# Side-chain preferences of a minibinder against a DUF4262 protein

The target was a DUF4262 domain-containing protein from Actinomycetes. Its binding site was broad, taking in an exposed strand edge, several helices and the neighbouring loops.

Target sequence: MDLRTVEQVKEHGWSVVVVPADEEGPGFAYTIGLWHTHAVPELAVFGLGVQTMHVLLNSLGHRAAAGAALEGGRECHGIIEDRPVVLKPADLRWYWEFFGRAISFYRRPPFPVLQAVWPDAAGRFLWQPGVSEQYQQSQPQLWMKPAEHPPGVWTALATG

The starting minibinder had 75 residues, with a long loop running across the site between its second and third helices.

Starting sequence: MFSEEEIKAVAKAWDMSEEEAEEELVLLEKVRKTGKSFNRPDKQIVYSPEEVPARELTKEQWERLVANGPNDELQ

Computed backbone of the complex, before any changes:
């Protein structure tokens, strides 16, 4: 049982889990409790520094908790100046790969998760032509089934 | 195995047949038992939403953070 997560959700309505990047790979972060407390999807973000991911999730999470609609395919403004963040639904097949504490907390699938997809410095997204390989590899495409996802950093454990 | 209720809930949530949902639940259980995933329980940090205030990132901050990747820090 993860008592710290339960305490945070009870006290604050939700919590943030961060897996820092290290020499073995990029990091990610996600929320637990938005679904329980507010009936809105959990949020996940990938490939940034710990503080950056935490700030992004807090900005989106507080808006969601205050009643903002979080829907897949929508652009979120006011998170990054002059740049949108795009929300994409995460396929359930990825949950065991990334969201183990959320599975433990909820005990029952499903709980919805939206991936907050961030753009490159020029405002382009990983599905657009011309983006750098570094940027493209910085985030998984969780709206794809794992079997359909291009091979790379985020699929190495599943293939391996 | 999995209850009929669990299979129906997954099938409804992800708009798939109950047969597909059962197959996915079996696969997820296999991955869980092997222990190979990005979860890294020894590396996880749990934060409250009050530990870092919500704020809009400036365009200049974002350009730096994207260019430098996860080794760069916001503050």
């Amino acid at each position: 049982m993860d008592l710290r997560t339960v305490e945070q959700v009870k006290e604050h309505g939700w919590s943030v889990v961060v897996v820092p990047a290290d020499e073995e790979g990029p990091g990610f972060a996600y929320t637990i409790g938005l679904w329980h407390t507010h009936a809105v999807p959990e949020l996940a973000v990938f490939g940034l520094g710990v503080q950056t991911m935490h700030v992004l999730l807090n900005s989106l999470g507080h808006r969601a908790a205050a009643g903002a609609a979080l829907e897949g395919g929508r652009e979120c403004h006011g998170i990054i100046e002059d740049r949108p963040v795009v929300l994409k639904p995460a396929d359930l097949r990825w949950y065991w790969e990334f969201f183990g504490r959320a599975i433990s907390f909820y005990r029952r699938p499903p709980f919805p998760v939206l991936q907050a997809v961030w753009p490159d410095a020029a405002g382009r997204f990983l599905w657009q032509p011309g983006v750098s390989e570094q940027y493209q590899q910085s985030q998984p495409q969780l709206w794809m089934k794992p079997a359909e996802h291009p091979p790379g950093v985020w699929t190495a454990l599943a293939t391996g | 195995m999995f209850s009929e209720e669990e299979i129906k809930a997954v099938a409804k949530a992800w708009d798939m047949s109950e047969e597909e949902a059962e197959e996915e639940l079996v696969l997820l259980e296999k991955v869980r038992k092997t222990g190979k995933s990005f979860n890294r329980p020894d590396k996880q940090i749990v934060y409250s939403p009050e530990e870092v205030p919500a704020r809009e990132l400036t365009k200049e901050q974002w350009e730096r953070l994207v260019a430098n990747g996860p080794n760069d820090e916001l503050q």

All structures and effects on binding were a prediction model's estimates, presumably reasonable but never measured. Each design introduced substitutions into the current lead, the best binder up to that point.

## 1. Leu28 to Ala and Tyr47 to Ile

Binder Leu28, in the second helix, lay against target Arg93 and Trp96. In the long loop, Tyr47 paired its backbone with target Val16 and touched Val18, Val50 and His54. Substituting Ala and Ile, respectively, left predicted binding about the same, and the starting design remained the lead. Ala28 still reached target Trp96 and Ile47 kept the pairing, suggesting that neither original side chain was essential.

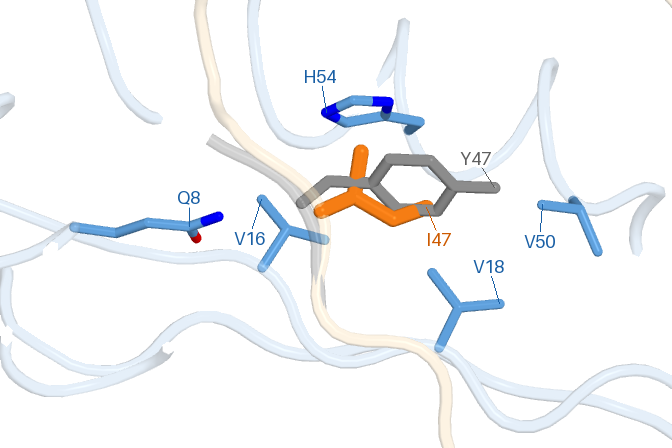
Tyr47 to Ile near target Val16, Val18 and His54, with the old side chain gray, the new one orange and target residues blue. Only one of the repeated predictions is pictured each time, with dashes for its possible hydrogen bonds; some don't hold up in repeat predictions, and the text doesn't count them.

## 2. Arg32 to Trp

Arg32, in the binder's second helix, rested on target Trp96. With Trp in its place, the modelled interface neither improved nor deteriorated, and the lead stood. The indole met the same residue, apparently offering nothing beyond what arginine supplied.

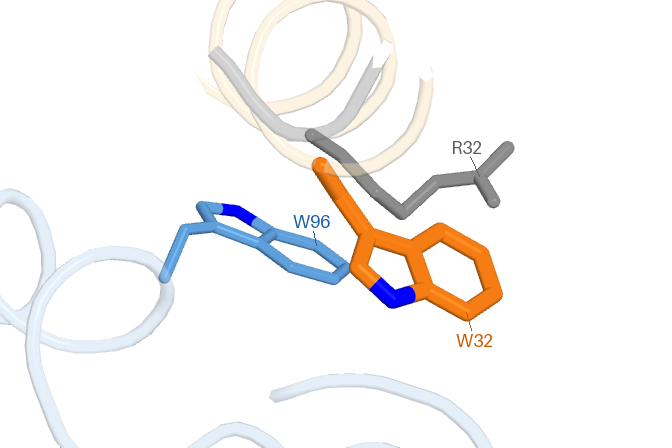
Arg32 to Trp beside target Trp96.

## 3. Glu56 to Gln and Thr58 to Ile

In the binder's long loop, Glu56 contacted target Gly78, Ile80 and Glu81, while Thr58 only grazed Glu81. The double substitution gave a far poorer predicted binder and was dropped. The binder could not be placed reliably, so contacts offered no explanation. Both positions flanked binder Leu57, whose backbone hydrogen bonds may have been disturbed.

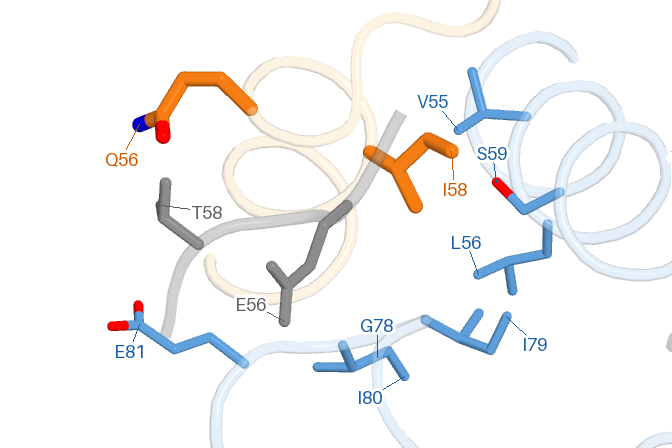
Glu56 to Gln and Thr58 to Ile, laid onto the earlier design's pose, near target Gly78, Ile79, Ile80 and Glu81.

## 4. Tyr47 to Phe

This substitution removed the hydroxyl from binder Tyr47, which lay against target Val18, Val50 and His54. The design was roughly level by the score and was not adopted. Phe47 kept those contacts and added a backbone hydrogen bond to target Ser15, so the hydroxyl seemed dispensable.

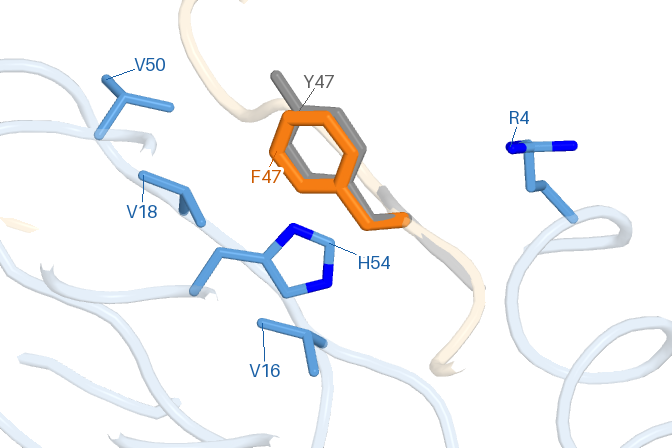
Tyr47 to Phe among target Val16, Val18, Val50 and His54.

## 5. Pro49 to Ser and Leu57 to His

Binder loop residue Pro49 touched target His12 and Trp14 and hydrogen-bonded through its backbone to Asn58. Binder Leu57 paired with the backbone of target Ile79 and Glu81. Together the substitutions were expected to hurt, and neither was retained. The resulting pose was uncertain; losing either proline's rigidity or leucine's nonpolar side chain could have been responsible.

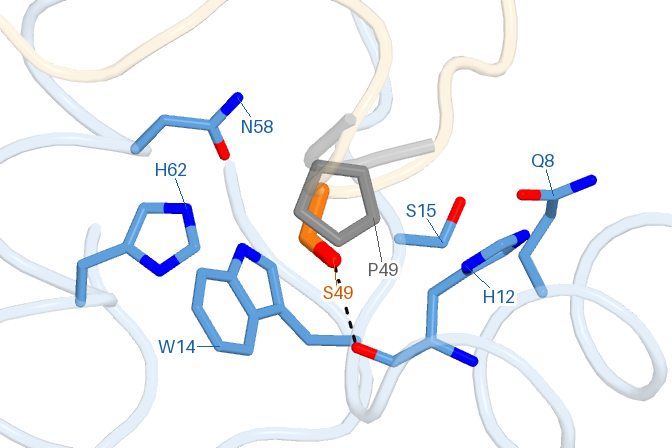
Pro49 to Ser near target His12, Trp14 and Asn58.

## 6. Glu24 to Asp and Leu65 to Phe

Glu24, in the binder's second helix, formed a salt bridge with target Arg93, and Leu65, in the third, leaned on target Thr52. Predicted binding hardly moved, leaving the lead in place. Asp24 preserved the bridge and touched target Leu92, while Phe65 still met Thr52. Contacts gained and lost elsewhere may have cancelled out.

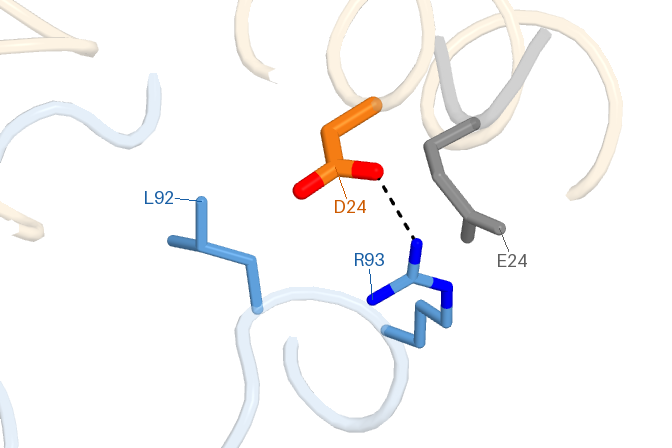
Glu24 to Asp beside target Leu92 and Arg93.

## 7. Glu24 to Asn

Here binder Glu24 gave up the charge that paired with target Arg93. The result was a comparable predicted binder, which did not replace the lead. Asn24 lay against Arg93 without a salt bridge, implying that the ion pair had contributed little.

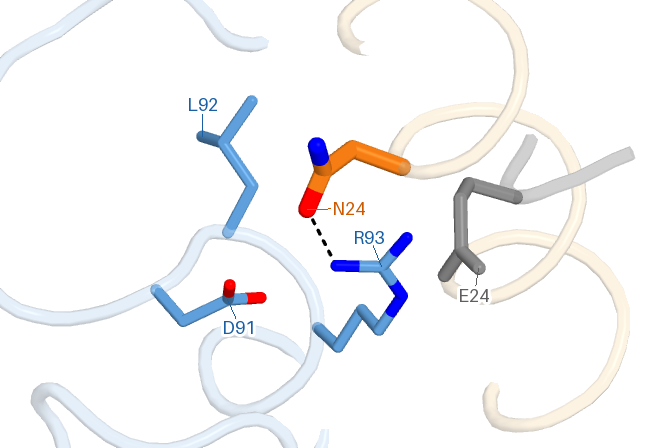
Glu24 to Asn near target Asp91, Leu92 and Arg93.

## 8. Tyr47 to Lys and Leu74 to Pro

Binder Tyr47 covered target Val18, Val50 and His54, and Leu74, in the binder's tail, touched target Gln51, Thr52 and Val55. With both replaced, the modelled interface deteriorated and the design was set aside. No dependable pose emerged. A charge on a largely nonpolar patch and a proline constraining the tail were both plausible causes.

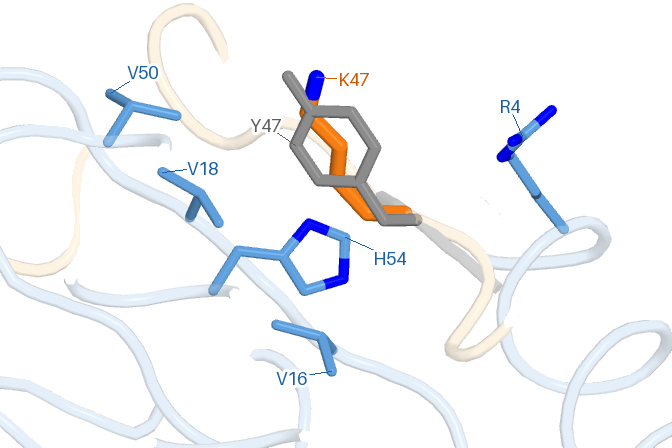
Tyr47 to Lys near target Val18, Val50 and His54.

## 9. Val10 to Ile and Ser37 to Thr

Val10, in the binder's first helix, contacted target Leu92 and Pro109, while binder loop residue Ser37 met target Glu97. Enlarging both was expected to make little difference, and the lead was unchanged. Thr37 stayed on Glu97 and Ile10 only brushed Pro109, so the added methyl groups apparently found nothing useful to fill.

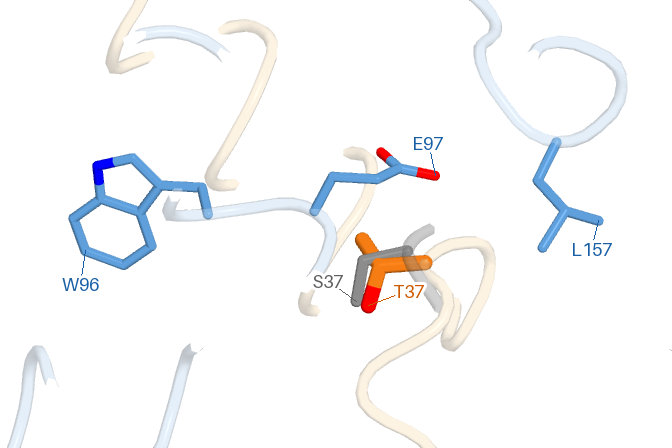
Ser37 to Thr near target Trp96, Glu97 and Leu157.

## 10. Leu65 to Ala

Binder Leu65 rested on target Thr52 from the third helix. Shortening it to Ala produced a better predicted binder, which became the current lead. Ala65 made only marginal contact with target Leu48 and Thr52, but binder Gly69 gained a backbone hydrogen bond with target Gly49. Removing bulk probably let the two backbones approach.

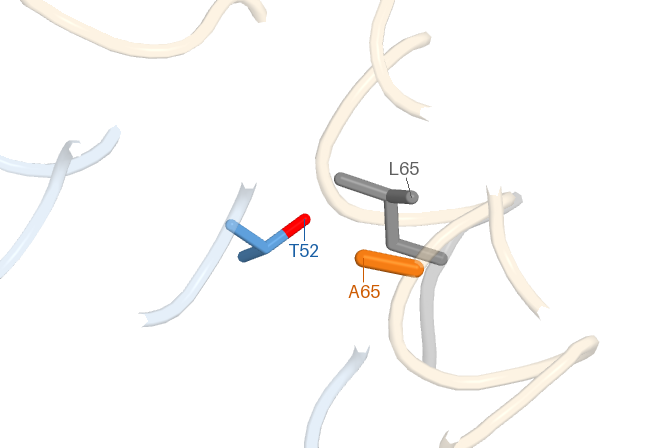
Leu65 to Ala beside target Thr52.

## 11. Ile45 to Thr and Ala65 to Thr

Binder loop residue Ile45 paired with the backbone of target Val18, and binder Ala65 scarcely reached target Leu48 and Thr52. Threonine at both positions was inferior by the score and was not kept. Thr45 held its pairing, while Thr65 pressed on Thr52 and the bond between binder Gly69 and target Gly49 disappeared. This fitted a preference for a small residue at position 65, although Thr45 may also have contributed.

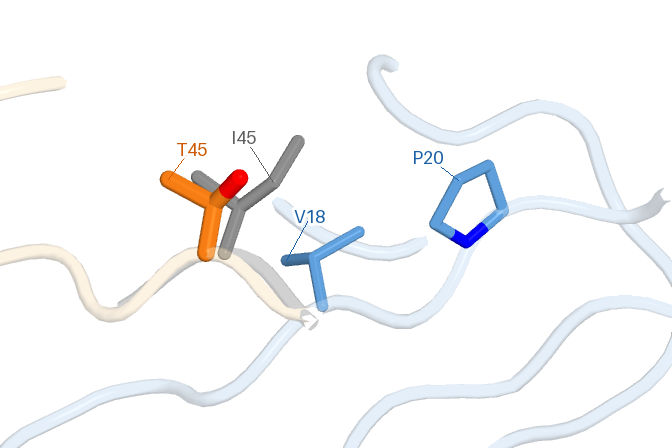
Ile45 to Thr beside target Val18 and Pro20.

## 12. Asn39 to Ile and Glu73 to Thr

Asn39, in the binder's long loop, hydrogen-bonded to the backbone of target Trp96, Glu97 and Gly100 and touched Phe98. Glu73, in the tail, skimmed target Gln51. The modelled interface improved, and both substitutions entered the lead.

Ile39 retained the main-chain pairing with target Glu97 and settled against Glu97, Phe98 and Leu157, whereas Thr73 remained peripheral. Elsewhere, binder Leu28 and Val31 gained contact with target Ile103, and binder Glu24 lost its salt bridge. Nonpolar packing may have outweighed the lost polar bonds, but neither substitution was tested alone.

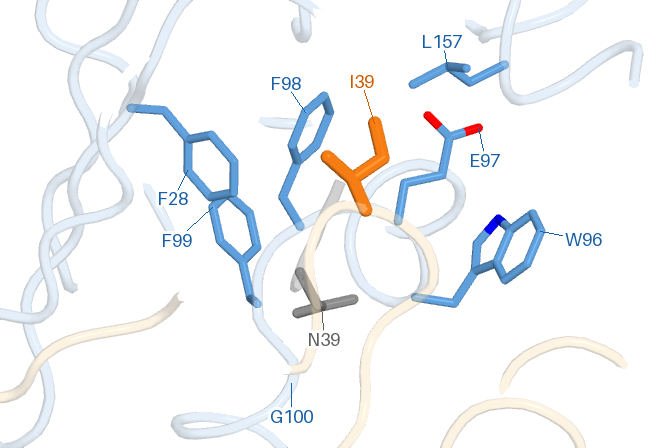
Asn39 to Ile among target Trp96, Glu97, Phe98 and Leu157.

## 13. Glu24 to Ile

In the current lead, binder Glu24 lay against target Leu92 and Arg93 without an ion pair. Ile was expected to help and was carried forward. It touched the same residues, and probably suited the leucine and the aliphatic stem of the arginine better than a carboxylate did. The neutral results for polar Asp and Asn agreed with this reading, though they came from an earlier lead.

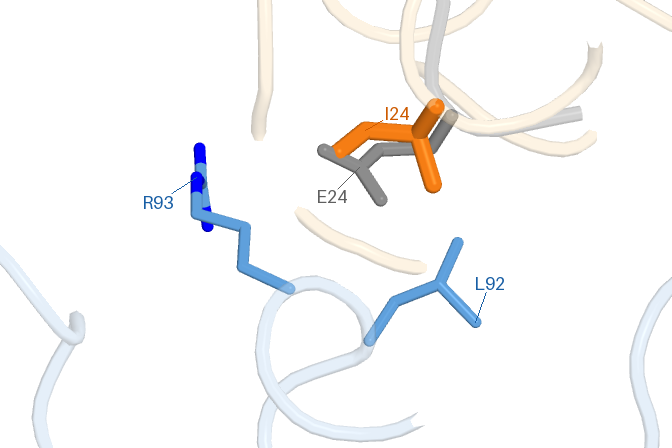
Glu24 to Ile beside target Leu92 and Arg93.

## 14. Leu28 to Ile and Leu57 to Lys

Binder Leu28 now sat among target Leu92, Tyr95, Trp96 and Ile103. Binder Leu57 contacted target Val55 and Leu56 while pairing with Ile79 and Glu81. The variant was a poorer predicted binder and was discarded. Ile28 exchanged target Leu92 and Tyr95 for Arg108 and Pro109, and Lys57 held no consistent contact. A charge ill suited to the nonpolar patch may have released the loop, although the substitutions' effects could not be separated.

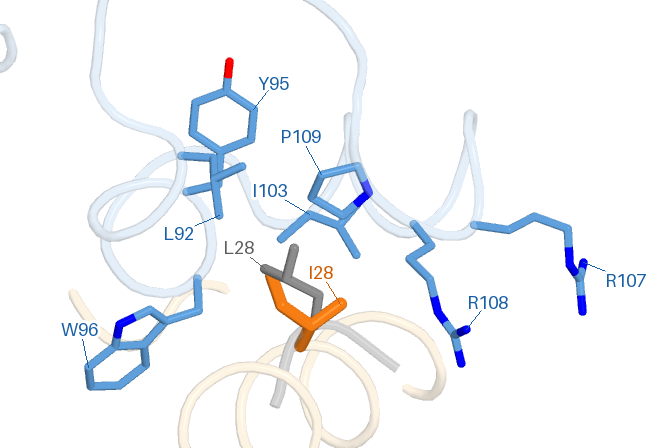
Leu28 to Ile among target Leu92, Tyr95, Trp96, Ile103, Arg108 and Pro109.

## 15. Glu29 to Asn

Glu29, in the binder's second helix, had no lasting contact with the target. Asn was about equal by the score, so the lead stayed. It too found no partner, suggesting that this position mattered little to the interface.

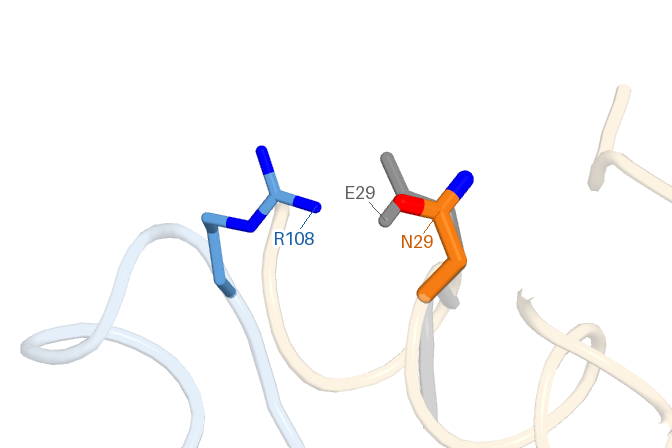
Glu29 to Asn, shown with target Arg108.

## 16. Lys36 to Thr

Lys36, early in the binder's long loop, lightly touched target Gly100. Its substitution was expected to hurt and was not adopted. Thr36 was just as marginal, but the backbone of binder Arg32 lost a hydrogen bond to target Ser104. A branched residue may have altered the loop's path; the local contacts did not explain the result.

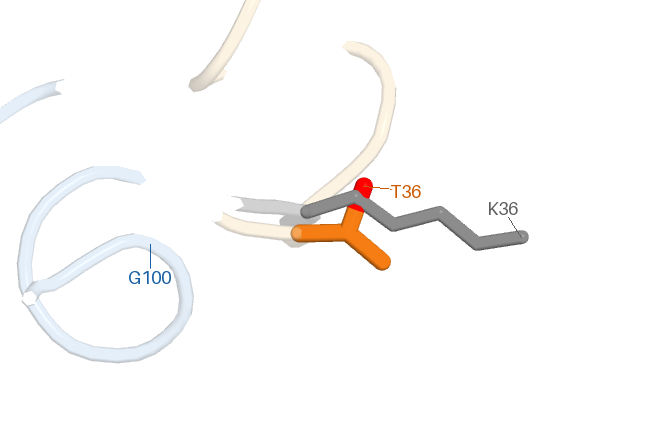
Lys36 to Thr near target Gly100.

## 17. Phe38 to Lys and Lys59 to Arg

Binder loop residue Phe38 paired with the backbone of target Trp96 and lay against Trp96, Leu157 and Ala158. Lys59, in the third helix, made a backbone hydrogen bond to target Glu81. The double substitution was superior by the score and became the lead.

Lys38 kept those contacts, adding a salt bridge with target Glu97 and a hydrogen bond to the backbone of Leu157, while Arg59 bonded as before. Lysine's nonpolar stem and charged tip plausibly suited this mixed surface, although its contribution was not isolated. The bond from binder Arg32 to target Ser104 was lost here too, so it was apparently not essential.

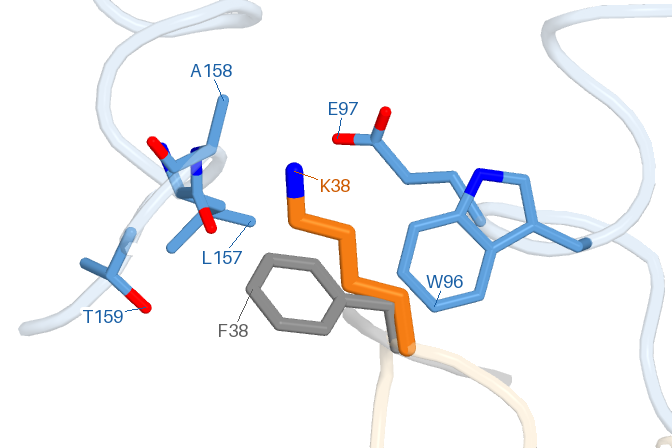
Phe38 to Lys among target Trp96, Glu97, Leu157 and Ala158.

## The best design and the target's preferences

Design 17 ranked highest and was a far better predicted binder than the start. It carried Glu24 to Ile, Phe38 to Lys, Asn39 to Ile, Lys59 to Arg, Leu65 to Ala and Glu73 to Thr, and its interface was modelled with confidence.

Final sequence: MFSEEEIKAVAKAWDMSEEEAEEILVLLEKVRKTGKSKIRPDKQIVYSPEEVPARELTREQWERAVANGPNDTLQ

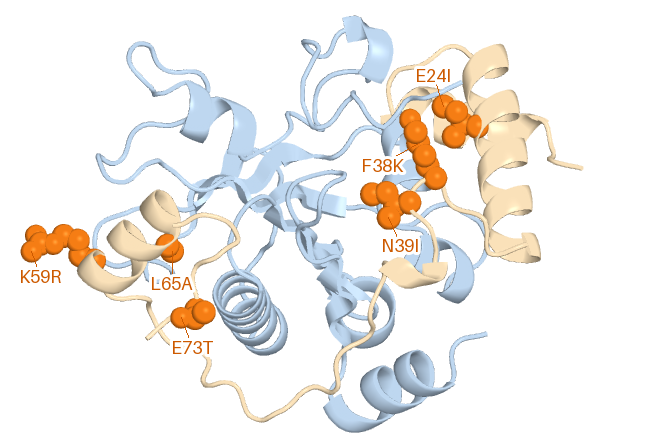
The final complex, with the target pale blue, the binder pale orange and side chains differing from the start as orange spheres.

The predictions favored a long binder loop fastened by backbone hydrogen bonds: positions 38 and 39 to target Trp96 and Glu97, positions 45 and 47 to target Val18 and Val16, and position 57 to target Ile79 and Glu81. The preferred loop placed Lys38 by the target's acidic Glu97, Ile39 against target Phe28 and Phe98, and Leu57 on target Val55 and Leu56, though the evidence for each came from paired substitutions. Position 47 accepted aromatic or aliphatic side chains.

In the helices, the predictions favored nonpolar residues at binder positions 24 and 28, facing the patch of target Leu92, Arg93, Trp96 and Ile103. They also favored a small residue at 65, which appeared to let binder Gly69 reach target Gly49. Binder Trp14, on target Leu92 and Pro110, and binder Trp62, among target Leu48, Ile80, Trp118 and Pro119, supplied further packing but were never varied.

The predictions argued against Thr at binder position 36 and against disturbing positions 56 to 58, since every design altered there fared worse. Thr at 45 or 65, Lys at 47, Ser at 49 and Pro at 74 also warranted caution, although each appeared in a poorer predicted binder only alongside another substitution.